Biochemist: What surface does this minibinder cover on its target, thiamine phosphate synthase from Bacteroidota?

The target is: MEMKRPHGVYLVVDPKRDWPELLRQLTRALEGGLGLVQVWNHWAEGISRKQKLDFLGEVAARCGEYGVPVLMHEDWALAREAGLQGVHFDEIPADPAAIRMALEGSMIGVTVGNDLEKIERAGELGVDYISFCAVFPSSSVGSCEIVRPENIRAARGVTDVPIFLSGGIRPGNLSRLAGLDFDGVAVISGILDAADPAAAVAAYRGALLELKN

The 94-residue starting binder is: LSLDSLQSLIILLEVYIEQNGKNEEKARKSFAEIEELYAELVKIDDSSSDSSSDSSSDSSSEFESLLSEIEDKIEKLLPFFSDEQKDVVRRFLQ

Predicted complex (target, then binder):
């Protein structure tokens, strides 16, 4: 798979959901034009490592048909064993270069927030993208502090890596982000809970394209 | 030290051995032993998840014995690593 600059609609897959239905919803979402997929490190109790690998294989097979990279949240050793394209961390890991080498040059992303020093450090450590956790109030982002627009703007001044926004983002509220310089949006429930995930993804894509104009 | 954390550590050990430029035959030999023990540990873990009832207590004791042996062998690799690499490894072992 040729790795491109990450952008667009970044779906976060919650493996605590029912797997057959989740995989069907993933396929529908892929039809809508996803840019990236992340598997959240949020497993039901009693799921074995073998089961995790089998599920990740199902996700990777579907995404591979569309040329969409798959990242694992936090568990980079699992990502390596499953042959995934990258890992997303909530905190900058202790030795990201060694992890990147172990992943054979795959992608590393880091969640950032209102701490400008963390944004600068992520850029200096050479991560492949950053994401902001809580752009709008949302029940799904309970622990994240609401991100101030000034910090999103400041991020472009301290790093050239792709920027994703997440947290309460819907096609209908994306226009409120006009004037911010970012490369995509990360979404969980807005796609996974949609009656038509393909249409939901297309709506996010359409809203993102309108902001470019 | 969980099985998931141990897998991460084993991968890092291999990276650190390769990064040091001089591949000490002793370091690579010790690492190969760690890999063999880890493979045995994984087999025990997979057997436990298959709902076998006959050996769960013995399997738990064997798991802990293998884990302890792996940890001891990792400690013996530390002299081959930089101070920064040792710090990373020690975080896993704590």
């Amino acid at each position: 798979m040729e790795m491109k600059r990450p952008h667009g609609v970044y779906l976060v897959v919650d493996p605590k959901r029912d797997w057959p239905e989740l995989l069907r919803q993933l396929t529908r979402a892929l039809e809508g034009g996803l840019g990236l997929v992340q598997v959240w490190n949020h497993w039901a109790e009693g799921i074995s490592r073998k089961q995790k690998l089998d599920f990740l294989g199902e996700v990777a097979a579907r995404c591979g048909e569309y040329g969409v990279p798959v990242l694992m949240h936090e568990d980079w050793a699992l990502a390596r064993e499953a042959g995934l394209q990258g890992v997303h961390f909530d905190e900058i890991p202790a030795d990201p270069a060694a992890i990147r080498m172990a992943l054979e040059g795959s992608m590393i992303g880091v969640t950032v927030g209102n701490d400008l020093e963390k944004i600068e450090r992520a850029g200096e450590l050479g991560v492949d993208y950053i994401s902001f956790c809580a752009v709008f109030p949302s029940s799904s982002v309970g622990s994240c502090e609401i991100v101030r627009p000034e910090n999103i703007r400041a991020a472009r001044g301290v790093t050239d890596v792709p920027i994703f926004l997440s947290g309460g983002i819907r096609p209908g509220n994306l226009s409120r982000l006009a004037g911010l310089d970012f490369d995509g949006v990360a979404v969980i429930s807005g796609i996974l809970d949609a009656a038509d995930p393909a249409a939901a993804v297309a709506a996010y894509r359409g809203a993102l394209l309108e902001l470019k104009n | 030290l969980s099985l998931d954390s141990l897998q991460s550590l084993i991968i890092l050990l291999e990276v650190y051995i390769e990064q040091n430029g001089k591949n000490e035959e002793k370091a690579r030999k010790s690492f190969a032993e760690i890999e063999e023990l880890y493979a045995e540990l994984v087999k025990i873990d997979d057997s436990s998840s298959d709902s076998s009832s006959d050996s769960s207590s013995d399997s738990s004791s064997e798991f802990e014995s293998l884990l302890s042996e792996i940890e001891d062998k990792i400690e013996k690799l530390l002299p081959f690593f930089s101070d920064e690499q040792k710090d990373v490894v020690r975080r896993f072992l704590q």

Structural biologist: The binder's first helix lies across a patch running from the target's charged Arg49, Lys52 and Asp75, past Trp76 and Ala77, to the nonpolar Ala98, Met101 and Ala102. All structures and outcomes here are computed rather than measured, so real binding may differ.

Biochemist: What happens with asparagine in place of the binder's Ser8?

Structural biologist: It is predicted to bind far better and becomes the running best. Serine only rests against the target's Trp76. Asparagine hydrogen-bonds to Asp75 and the backbone of Trp76 and Ala77, probably because its longer amide reaches partners the hydroxyl cannot. The binder's Phe92 also gains contact with Trp76.

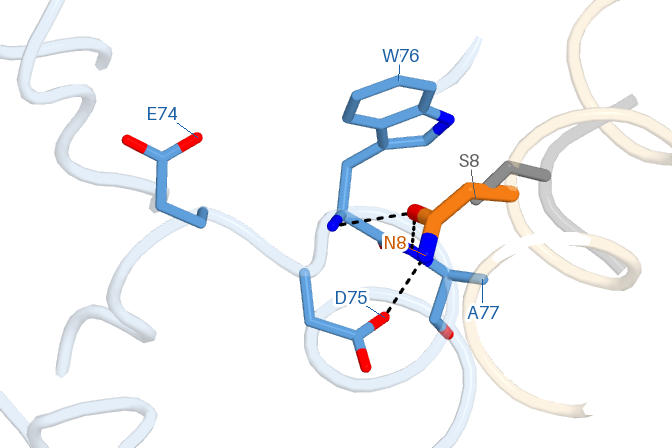
Asparagine (orange) in place of Ser8 (gray), with target Asp75, Trp76 and Ala77 in blue. Only one of the repeated predictions is pictured each time, with dashes for its possible hydrogen bonds; some don't hold up in repeat predictions, and the text doesn't count them.

Biochemist: And phenylalanine in place of Gln7, with methionine in place of Phe92?

Structural biologist: Predicted binding is greatly reduced. Position 7 still meets the target's Arg49 and Ala77, and position 92 still meets Trp76, but the binder's Asn8 loses a backbone hydrogen bond to Trp76. A bulky ring may disturb its neighbor, though either mutation could be responsible.

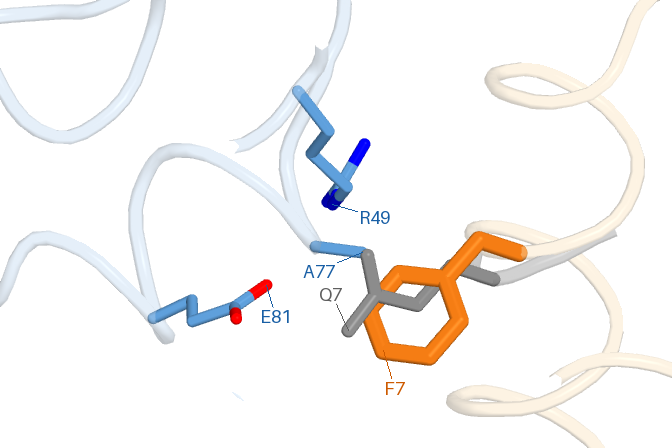
Phenylalanine in place of Gln7, with target Arg49, Ala77 and Glu81.

Biochemist: What about methionine in place of Ile11 and phenylalanine in place of Val15?

Structural biologist: That variant is predicted to bind far worse, and its placement is uncertain. In the running best, Ile11 sits against the target's Trp76, Ala77 and Arg80, and Val15 against Ala98, Met101 and Ala102. Longer or larger side chains may not fit.

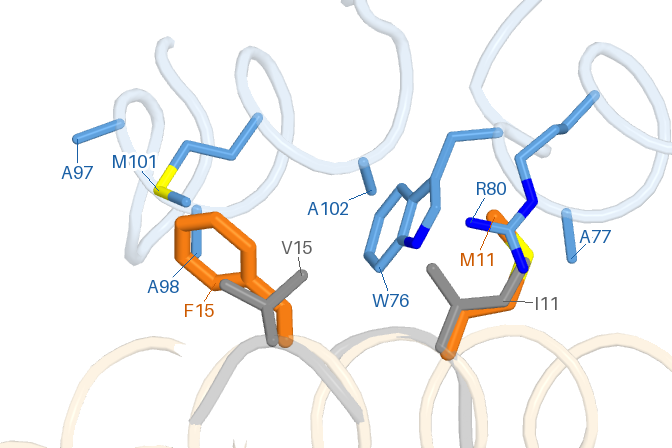
Methionine in place of Ile11 and phenylalanine in place of Val15, laid onto the earlier pose, with target Trp76, Arg80 and Met101.

Biochemist: Histidine in place of Asn8, with valine in place of Ile11?

Structural biologist: The pair is computed to be strongly unfavorable, with no reliable bound arrangement. Histidine may fail to reproduce asparagine's hydrogen bonds, and valine offers the target's Trp76 less surface, but their effects cannot be separated.

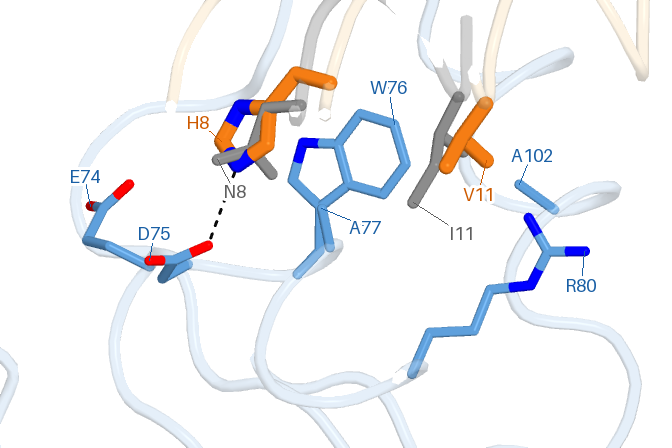
Histidine in place of Asn8 and valine in place of Ile11, with target Asp75, Trp76 and Arg80.

Biochemist: How does alanine in place of Val15 fare?

Structural biologist: It is predicted to bind much more weakly. The binder cannot be placed with confidence, but losing two methyl groups presumably leaves the target's Ala98, Met101 and Ala102 poorly covered.

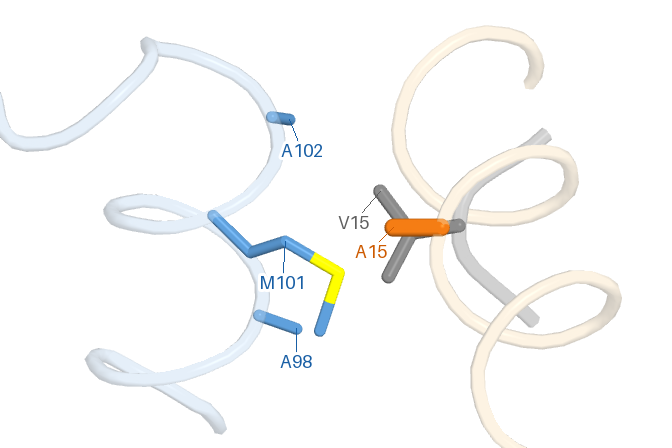
Alanine in place of Val15, with target Ala98, Met101 and Ala102.

Biochemist: Asparagine in place of Asp46, in the second helix?

Structural biologist: Predicted binding is essentially unchanged, so the mutation is not kept. Aspartate has no consistent partner here, and asparagine only grazes the target's Ser48 and Lys50.

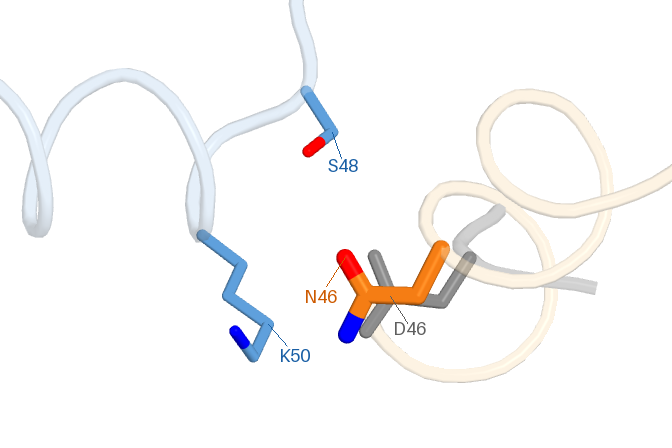
Asparagine in place of Asp46, with target Ser48 and Lys50.

Biochemist: What of isoleucine in place of Asp4, plus leucine in place of Glu14?

Structural biologist: Together they are computed to be highly unfavorable, leaving the pose unresolved. Asp4 forms salt bridges with the target's Arg49 and Lys52, and Glu14 with Arg80. Hydrocarbon side chains cannot pair with those charges, which likely explains the loss.

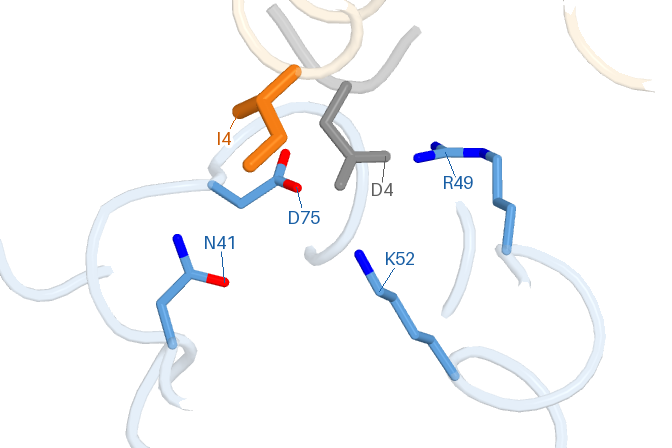
Isoleucine in place of Asp4, with target Arg49, Lys52 and Asp75.

Biochemist: And methionine in place of Gln7, with isoleucine in place of Glu71?

Structural biologist: Predicted binding is improved, and both join Asn8 in the running best. Methionine touches the target's Arg49 and Ala77 as glutamine does, while position 71, in the third helix, has no lasting target contact either way. The contacts don't explain the gain.

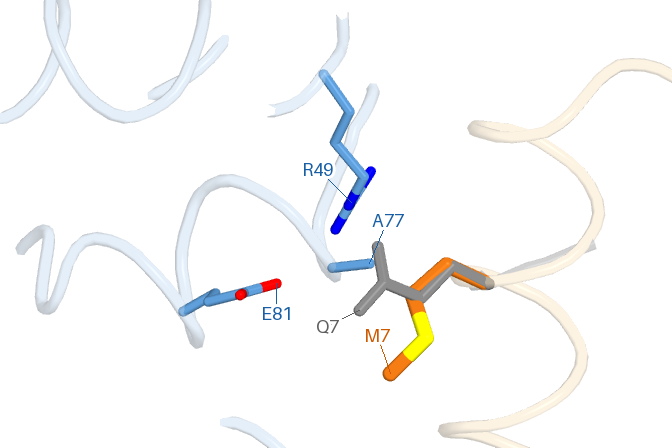
Methionine in place of Gln7, with target Arg49, Ala77 and Glu81.

Biochemist: On this background, what does alanine in place of Val15 do?

Structural biologist: Again it is predicted to bind far worse. Alanine scarcely reaches the target's Ala98, Met101 and Ala102, supporting the idea that valine's bulk is needed there.

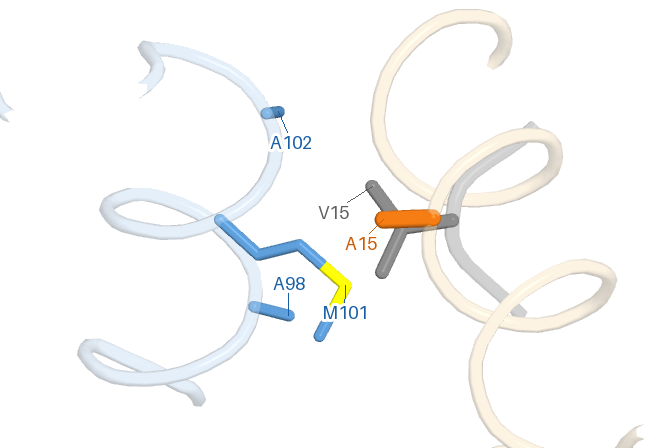
Alanine in place of Val15, with target Ala98, Met101 and Ala102.

Biochemist: Arginine in place of the binder's Glu75?

Structural biologist: Predicted binding stays about level, and the running best stands. Neither side chain engages the target from this third-helix position, although the binder's Asn8 loses its packing against target Ala77.

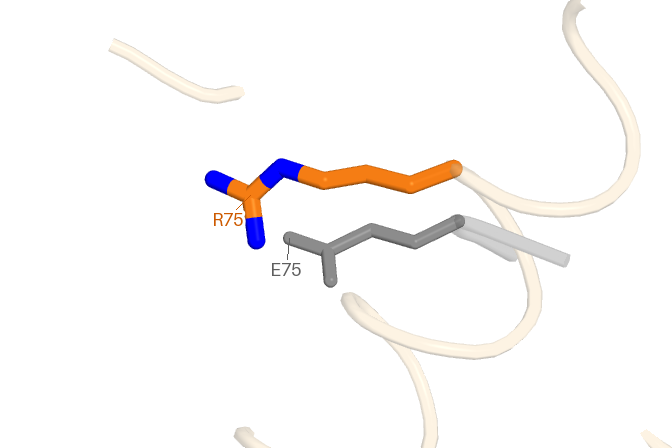
Arginine in place of Glu75, with no target residue close enough to draw.

Biochemist: Glycine in place of Ser53?

Structural biologist: It is computed to be roughly neutral and is not retained. This loop position makes no persistent target contact before or after. The binder's Asn8 gains a hydrogen bond to target Trp76, without evident benefit.

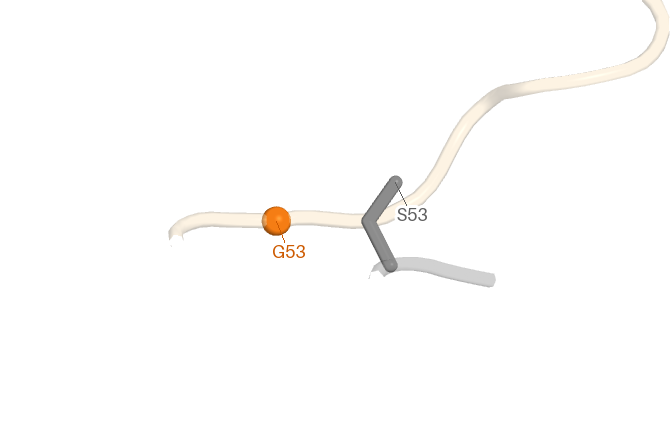
Glycine in place of Ser53, with the old binder laid onto the new pose and no target residue nearby.

Biochemist: What about tryptophan in place of Asp4?

Structural biologist: Predicted binding is sharply reduced. The ring lies against the target's Glu74 and Asp75, but the salt bridges to Arg49 and Lys52 disappear. The binder also loses Glu14's bridge to Arg80 and an Asn8 backbone hydrogen bond to Trp76. Charge pairing seems worth more than bulk here, even though Asp4 sits near the like-charged Asp75.

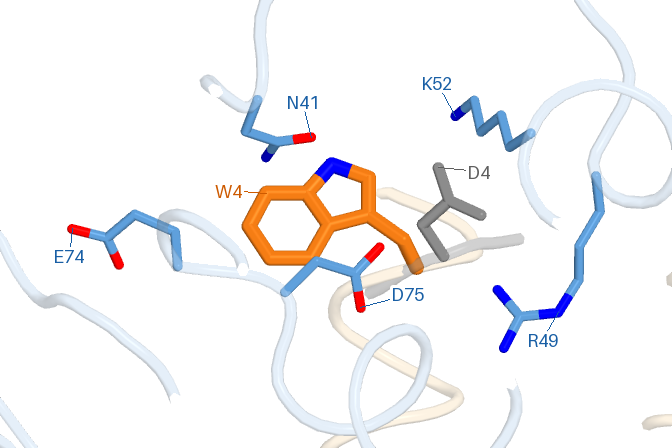
Tryptophan in place of Asp4, with target Arg49, Lys52, Glu74 and Asp75.

Biochemist: Histidine in place of the binder's Ser49?

Structural biologist: It is predicted to bind about as well, so serine stays. This second-helix serine only brushes the target's Ser48, and histidine gives up that apparently dispensable contact.

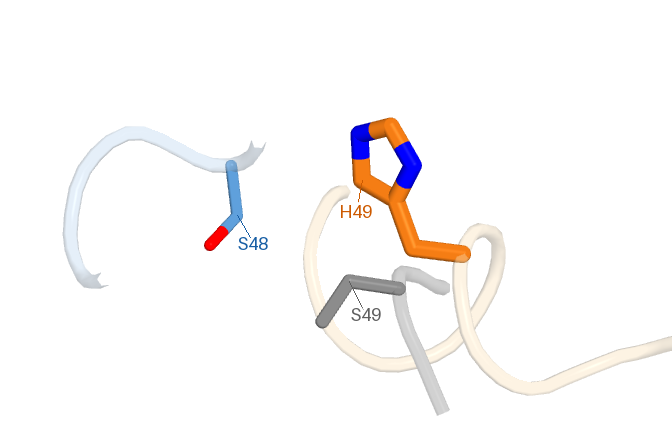
Histidine in place of Ser49, with target Ser48.

Biochemist: And alanine in place of Met7?

Structural biologist: This variant is predicted to bind more tightly and becomes the running best. Alanine makes much less contact with the target's Arg49 and Ala77, but the binder gains elsewhere: Leu3 meets Arg49, Asp45 meets Ser48, and Asn8 adds a hydrogen bond to Trp76. A small side chain may let the surrounding residues settle closer.

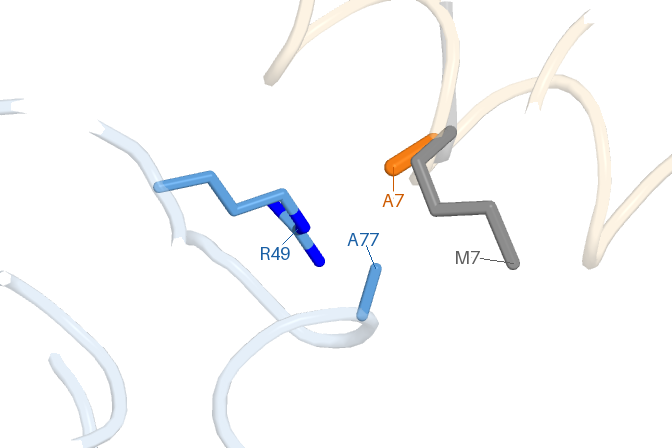
Alanine in place of Met7, with target Arg49 and Ala77.

Biochemist: Methionine in place of Gln19?

Structural biologist: Predicted binding hardly moves, and glutamine remains. Methionine keeps the contact with the target's Met101 and adds Ala98, but the binder's Leu12 loses Ala98 and its Asp45 loses Ser48, perhaps an even trade.

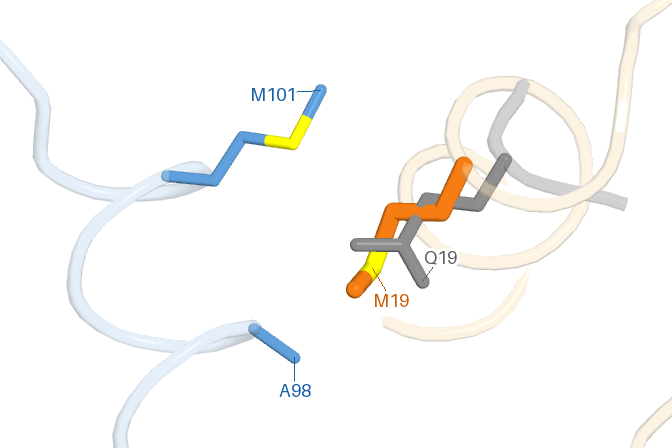
Methionine in place of Gln19, with target Ala98 and Met101.

Biochemist: Isoleucine in place of Val88, in the fourth helix?

Structural biologist: That is computed to make little difference and is not carried forward. Isoleucine reaches the target's Asp95 as well as valine's partner Ala94, while the binder's Leu12 loses contact with Ala98.

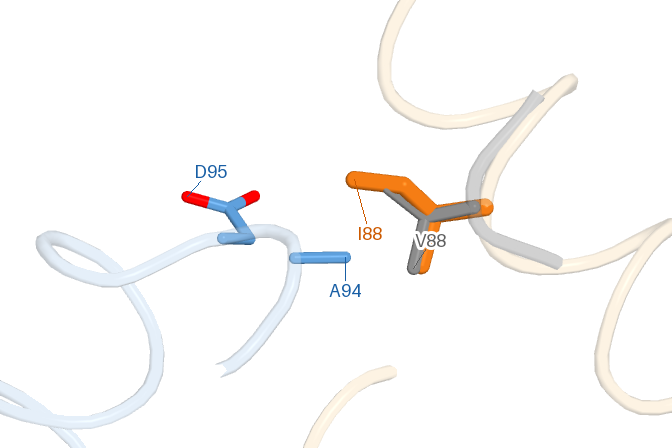
Isoleucine in place of Val88, with target Ala94 and Asp95.

Biochemist: What about methionine in place of both Ala7 and Gln19?

Structural biologist: The variant is predicted to bind worse. Met7 rests against the target's Arg49 and Ala77, Met19 adds Ala98, and the binder's Glu18 gains Met101, while its Asp45 loses Ser48. Given the single mutations, position 7 is the likelier cause.

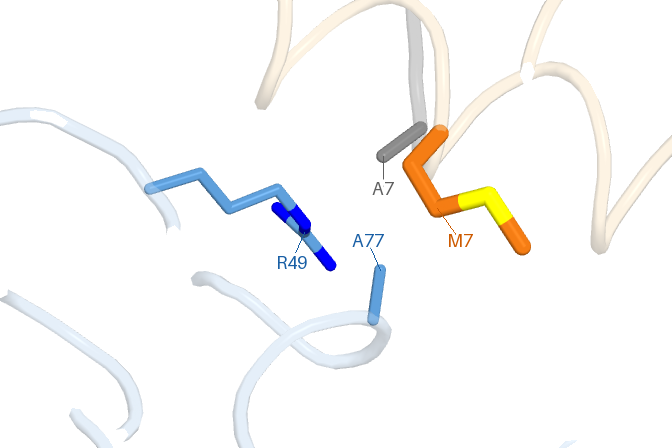
Methionine in place of Ala7, with target Arg49 and Ala77.

Biochemist: Which design is best overall?

Structural biologist: The one with alanine in place of Gln7, asparagine in place of Ser8 and isoleucine in place of Glu71, which is predicted to bind far better than the start.

Its sequence is: LSLDSLANLIILLEVYIEQNGKNEEKARKSFAEIEELYAELVKIDDSSSDSSSDSSSDSSSEFESLLSEIIDKIEKLLPFFSDEQKDVVRRFLQ

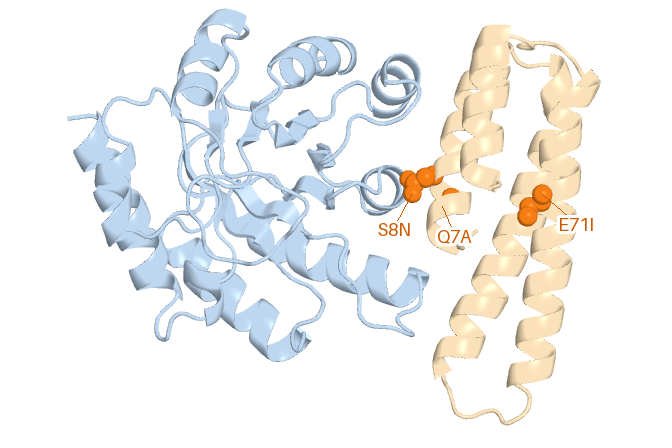
The final complex, with the target pale blue, the binder pale orange and side chains that differ from the start as orange spheres.

Biochemist: So what does this target want from a binder?

Structural biologist: The predictions favor an interface carried by the first helix. Asparagine at position 8 hydrogen-bonds to the target's Asp75, Trp76 and Ala77. Acidic residues at 4 and 14 pair with its Arg49, Lys52 and Arg80, while branched nonpolar residues at 11 and 15 cover Trp76 and the surface around Met101. The evidence for 11 and 14 comes only from paired mutations. At 7, alanine is favored over methionine despite touching less.

The predictions argue against shrinking the binder's Val15 or trading Asp4 for a hydrophobic residue and, less certainly, against rings at 7, 8 or 15. Single mutations at the rim or away from the interface change little, and the contribution of Ile71 alone is unknown.